Side-chain changes in a nanobody against a Sutterella OB-fold protein

The starting design was a 124-residue nanobody (VHH) modelled with all three CDR loops against a bacterial OB-fold domain-containing protein from Sutterella sp. AM11-39. All structures were predicted, and effects on binding were computed from them, not measured.

Target: MSNLKSMTLAAAALGILAAAPIQAQFVSDKPAVAVTTVAELLKNGKQDQEASLEGFIVEQVKRKKYVFADETGRIIAEIPDKVFQGQRVDPKTKIRIEGELELEYAEKETIDVYRLTVLPAAP

Starting nanobody: QVQLQESGGGLEQAGDSLRLSCAASGLTSSNDVIGWFRQAPGKEREFVAYIYWNVPLRYYTNSVKGRFTISRDNAKNTVYLQMNSLKPEDTAVYYCARLKSLSGTFTESDYGYWGQGTQVTVSS

Here is the predicted structure of the unmutated complex.
């Protein structure tokens, strides 16, 4: 399964890693759930609902907390450093974030992001 | 202090073009959003368009889409509303406003800093 200098391939599910051979995990660039909008999520979203949003990080407001925007609205996104995976993201970088909605967290509605994908700019 | 000053209003004929300006000072955040609203006589103020200062997002209400273009000149701290193919129903006082809320859906109540307005009148 795993050893010291390698990564593990997981064939049927989104994967994990251990001290293992280097393995390519099949990773679809499609979101786990259909892309929605910030407005739809704020209006109809439920606690712990998984959501995919496409838009931009406008600014960082706290450590690991960012303002995320699409055409319909803005929401605070909590994005751990590891989720960026060394990708360069500035305000002009279109991204998809995937996460879980938190309605009654200590502050305001937030999305707790577990995957960030940089999207290509429109031609 | 955030201050907004609209200019460029006037009297035009249907089919003409007009460009409004919103000069902004005191913008302190990359989170700044400038929106245009308008209020026709006897009607509630309605959203027209918005633009972000730093991200490539802008949006138009359906009745102006394809006719109006919002843009910005960051060096001059100015947002423009180019209004083409004017119609009599575009007659209104036009206001620019700066968004105050960090989250929400860009409704009028999310804006906190308003200019005094500029009159646009379109005759048929």
């Amino acid at each position: 399964m795993s050893n010291l200098k390698s990564m593990t391939l997981a064939a049927a599910a989104l994967g994990i890693l251990a001290a293992a051979p280097i393995q390519a995990q099949f990773v679809s660039d499609k979101p786990a759930v259909a892309v929605t909008t910030v407005a739809e999520l704020l209006k109809n979203g439920k606690q712990d609902q998984e959501a995919s949003l496409e838009g931009f990080i406008v600014e960082q407001v706290k450590r690991k907390k960012y303002v995320f925007a699409d055409e319909t609205g803005r929401i605070i996104a909590e994005i751990p450093d590891k989720v960026f995976q060394g990708q360069r993201v500035d305000p002009k970088t279109k991204i998809r974030i995937e996460g879980e909605l938190e309605l009654e967290y200590a502050e305001k509605e937030t999305i707790d992001v577990y995957r960030l994908t940089v999207l290509p700019a429109a031609p | 202090q955030v201050q907004l000053q609209e200019s460029g209003g006037g009297l035009e004929q249907a089919g003409d073009s007009l460009r409004l300006s919103c000069a902004a000072s005191g913008l302190t955040s990359s989170n700044d959003v400038i929106g245009w609203f308008r209020q026709a006589p006897g009607k509630e103020r309605e959203f027209v368009a918005y633009i972000y200062w730093n991200v490539p997002l802008r949006y138009y209400t359906n009745s102006v889409k394809g006719r109006f273009t919002i843009s910005r000149d960051n060096a001059k701290n100015t947002v423009y509303l180019q209004m083409n193919s004017l119609k009599p129903e575009d007659t209104a006082v036009y206001y620019c406003a700066r968004l105050k809320s960090l989250s929400g859906t860009f409704t009028e109540s999310d804006y906190g800093y308003w200019g005094q307005g500029t009159q646009v009148t379109v005759s048929s």

With each chain numbered sequentially, CDR1 lay beside target V58 and E59, CDR2 covered target F56, V58, A69, P91 and K92, and CDR3 ran along target E71 to R74. Each round altered the parent, the best design up to that point.

Round 1 changed Y to R at position 59 in CDR2, where the tyrosine had rested against target E71. The change was predicted to be beneficial and was carried forward. The arginine hydrogen-bonded to the E71 backbone, suggesting that a flexible side chain suited this loop better than a ring.

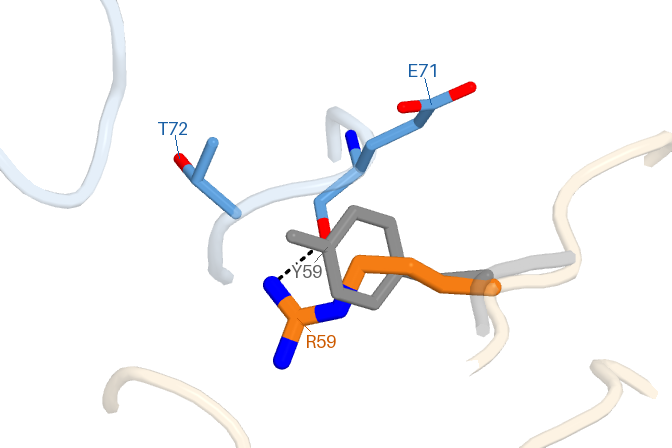
Y to R at position 59 near target E71 and T72, with the old side chain gray, the new one orange and target residues blue. The close-ups each come from a single predicted structure, whose polar contacts are dashed; only those that persist from model to model count as bonds in the text.

In CDR1, N31 touched target V58 and E59 and hydrogen-bonded to the latter. Round 2 changed N to Y at position 31, and the modelled interaction got weaker, so the parent stood. Tyrosine still touched both residues but lacked the hydrogen bond, which probably mattered more than added bulk.

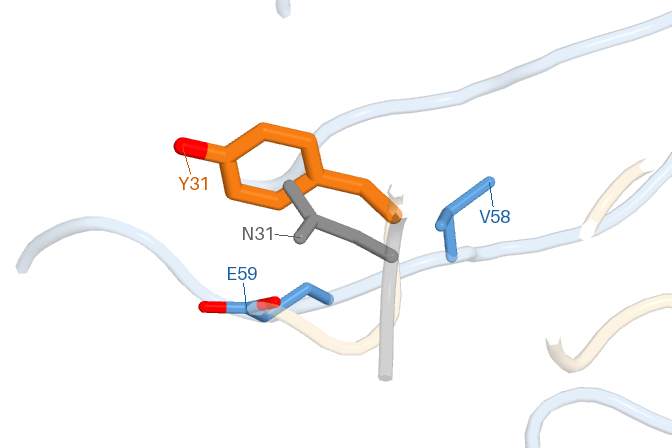
N to Y at position 31, with target V58 and E59.

Round 3 changed S to D at position 101 in CDR3, where serine bonded to target R74 through both backbone and side chain. This was predicted to be neutral and was not kept. Only the backbone bond remained, and the acid formed no salt bridge with R74, so the side chain appeared to contribute little.

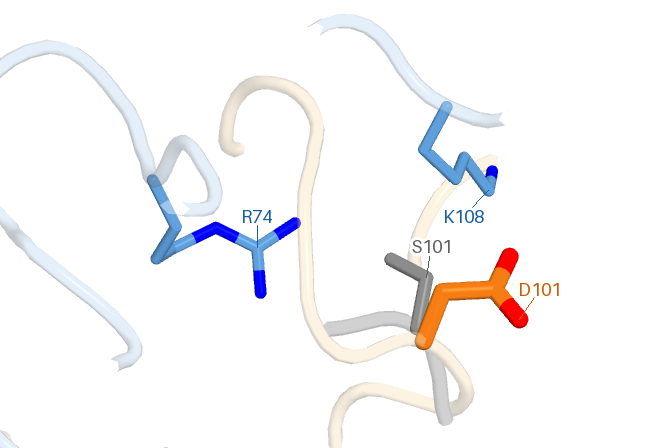
S to D at position 101, with target R74 and K108.

Round 4 changed S to T at position 103, another CDR3 residue whose backbone bonded to target R74. The variant was expected to be a stronger binder and became the parent. Threonine preserved that bond and also fitted against target R74, I75 and I76. Its extra methyl group probably covered nonpolar strand surface that serine had left open.

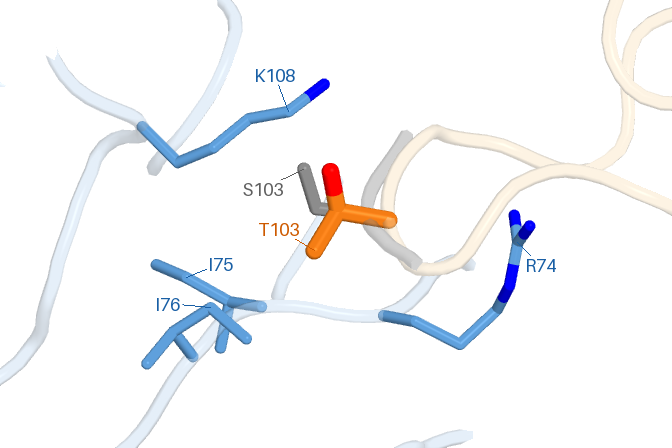
S to T at position 103, with target R74, I75, I76 and K108.

P56 in CDR2 lay against target F56 and K92 until round 5 changed P to R at position 56. This was predicted to destabilize the complex greatly and was discarded. The arginine lost both contacts and only grazed target E107, while binder N31 and N54 lost hydrogen bonds. Proline probably both shaped the loop and offered a compact nonpolar surface, whereas arginine brought like charge toward K92.

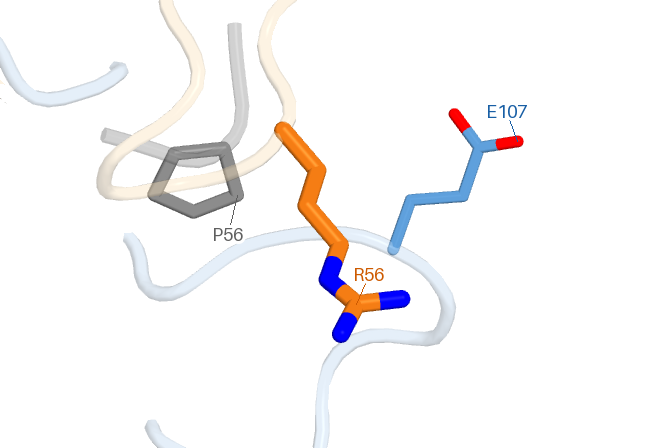
P to R at position 56, with target E107 and the old binder laid onto the new pose.

Round 6 changed F to Q at position 106 in CDR3, where the ring had covered target T72, G73 and R74. The modelled interaction got much weaker, and phenylalanine stayed. Glutamine made only faint contact with T72, and binder S101 lost its bonds to R74. Glycine leaves the target backbone exposed, and a flat ring probably covered it better than a flexible polar chain.

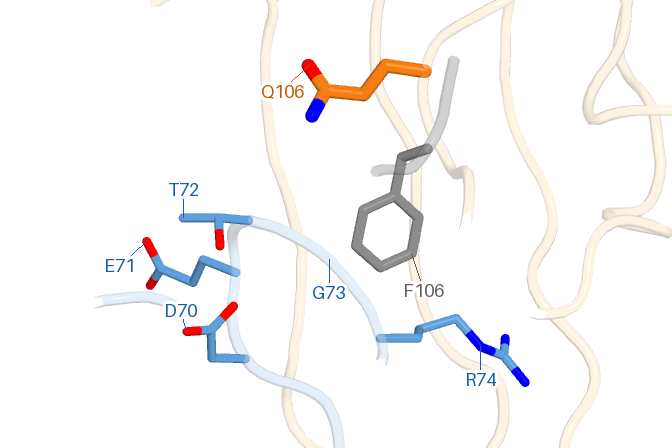
F to Q at position 106, with target D70 through R74.

By round 7, binder R59 no longer held its hydrogen bond and only brushed target E71 and T72. Changing R to M at position 59 was predicted to be harmless but no improvement, so arginine remained. Methionine rested against E71. Since an uncharged chain did as well, the gain in round 1 was unlikely to depend on charge.

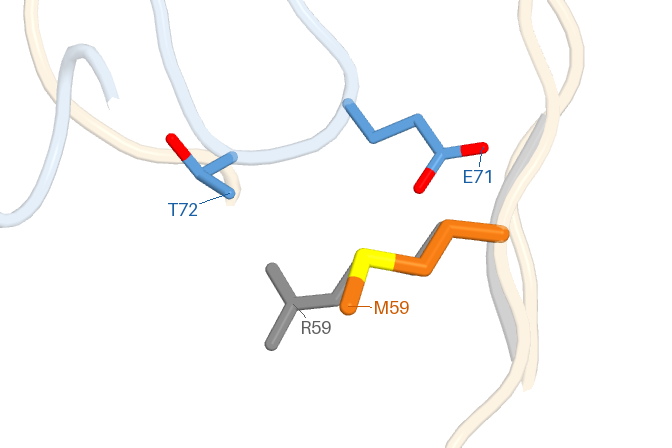
R to M at position 59, with target E71 and T72.

Round 8 changed F to K at position 106, again replacing the ring over target T72 to R74. The variant was expected to be a far weaker binder and was dropped. Lysine barely reached target D70 and T72 to R74, and binder S101 and T103 each lost a bond to R74. Lost ring packing was the likely cause, perhaps compounded by positive charge beside R74.

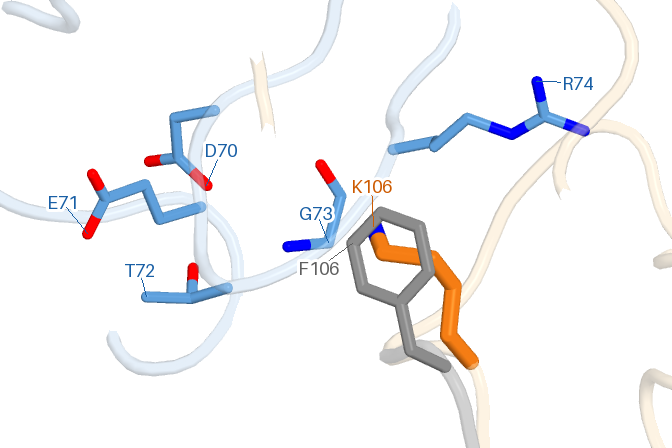
F to K at position 106, with target D70 through R74.

In the parent, L102 of CDR3 sat against target V61 and V67. Round 9 changed L to S at position 102, which was predicted to be highly deleterious and was rejected. Serine had only marginal contact with target V67, R74 and K108, and the salt bridge from binder D110 to target R74 disappeared. It was probably too short and polar to cover the valines.

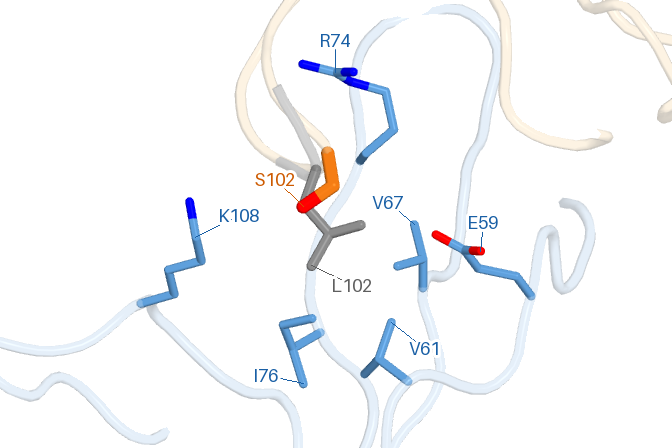
L to S at position 102, with target V61, V67, R74 and neighbouring residues.

Round 10 changed N to S at position 31, replacing the residue that touched target V58 and bonded to E59. The modelled interaction stayed about the same, and the parent was retained. Serine lay against E59 and kept a hydrogen bond to it. Together with the tyrosine result, this suggested that a small hydrogen-bond donor was enough here.

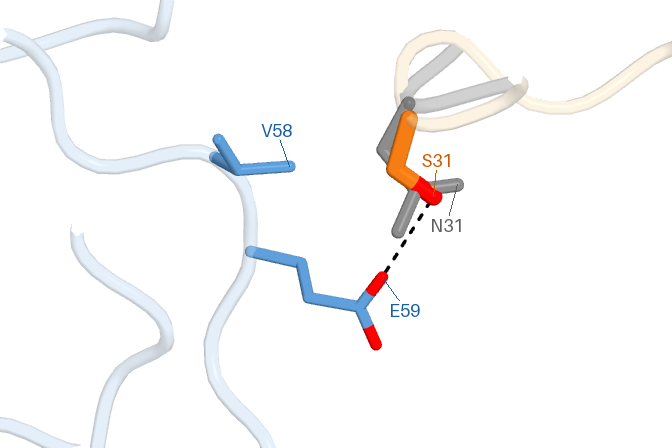
N to S at position 31, with target V58 and E59.

Round 11 changed F to I at position 106, on the patch formed by target T72, G73 and R74. This was predicted to be harmful, though less so than glutamine or lysine, and was not adopted. Isoleucine held on to G73 and R74 but lost T72. Nonpolar character therefore seemed to replace only part of what the broad ring supplied.

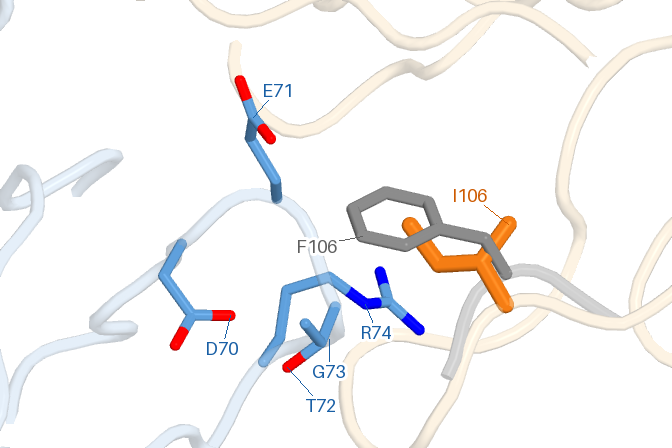
F to I at position 106, with target D70 through R74.

Y50 in CDR2 hydrogen-bonded to the backbone of target E71. Round 12 changed Y to H at position 50, giving a variant expected to bind more weakly, which was set aside. Histidine hardly touched E71, probably because it could not reach as far as the tyrosine hydroxyl. Binder N54 and P56 also lost contact with target K92.

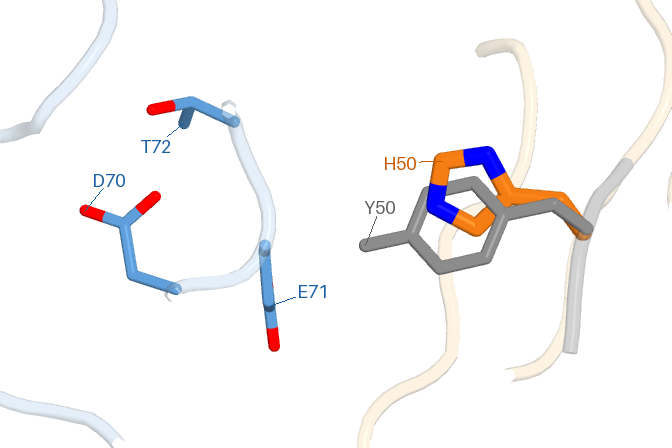
Y to H at position 50, with target D70, E71 and T72.

Round 13 changed N to I at position 54 in CDR2, where the asparagine backbone bonded to target K92. The change was predicted to stabilize the complex and joined the parent. Isoleucine gave up the bond and leaned on K92, plausibly on the nonpolar stem of the lysine. Binder R72 also no longer sat close to the like charge of K92, which may have contributed.

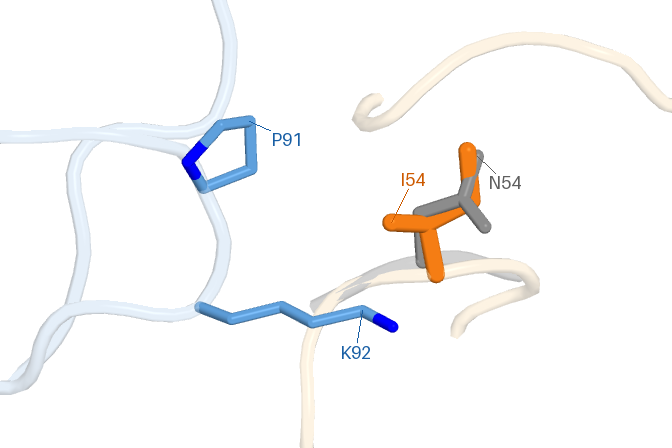
N to I at position 54, with target P91 and K92.

Round 14 changed L to I at position 102, the residue covering target V61 and V67. The modelled interaction got weaker, so leucine was kept. Isoleucine made a backbone bond to target R74 but lost both valine contacts. The two side chains are equal in size, so leucine's branching farther from the backbone probably gave it the necessary reach.

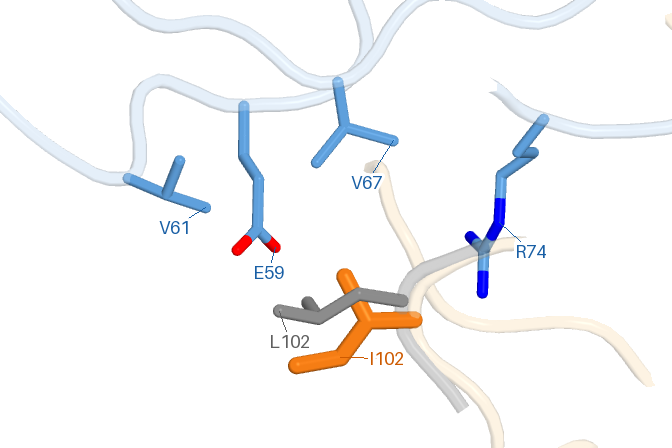
L to I at position 102, with target E59, V61, V67 and R74.

Round 15 changed S to P at position 101, where backbone and side chain both bonded to target R74. This was predicted to be deleterious and was not retained. Proline made no lasting target contact, and binder L99 came away from R74. Because aspartate had been tolerated while keeping the backbone bond, proline's constraint on the backbone was the likely problem.

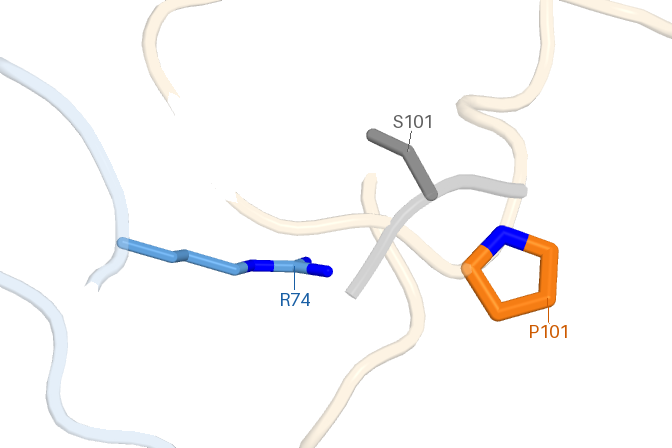
S to P at position 101, with target R74.

Round 16 changed I to L at position 54, where isoleucine leaned on target K92. The effect was predicted to be neutral, and the parent stood. Leucine only skimmed K92, so close packing there did not by itself explain the benefit of replacing asparagine.

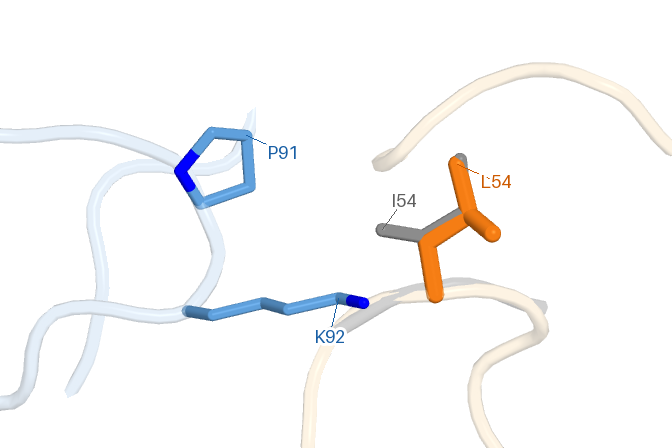
I to L at position 54, with target P91 and K92.

The best design combined Y to R at position 59, S to T at position 103 and N to I at position 54. Its interface was modelled with confidence, and it was expected to be a much stronger binder than the start.

Best design: QVQLQESGGGLEQAGDSLRLSCAASGLTSSNDVIGWFRQAPGKEREFVAYIYWIVPLRRYTNSVKGRFTISRDNAKNTVYLQMNSLKPEDTAVYYCARLKSLTGTFTESDYGYWGQGTQVTVSS

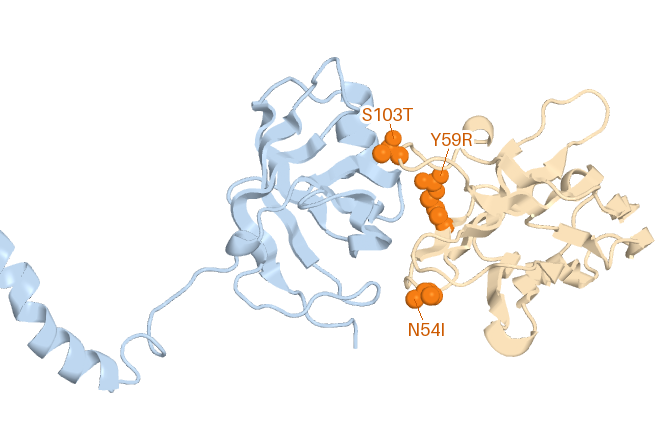
The whole final complex, with the target pale blue, the binder pale orange and side chains that differ from the start as orange spheres.

Overall, the predictions favored an interface carried by three binder side chains: P56 against target F56 and K92, L102 on target V61 and V67, and the F106 ring over target T72 to R74. Around these, they favored CDR3 backbone bonds to target R74 and a threonine at binder position 103 reaching target I75 and I76. They also favored binder Y50 bonding to the target E71 backbone and a small donor at position 31 for target E59. Binder position 54 did best with a branched nonpolar residue, and position 59 with a long flexible one, charged or not.

The changes to avoid, by these predictions, were polar or charged replacements at binder positions 56, 102 and 106. Smaller penalties came with isoleucine at 102 or 106, proline at 101, tyrosine at 31 and histidine at 50.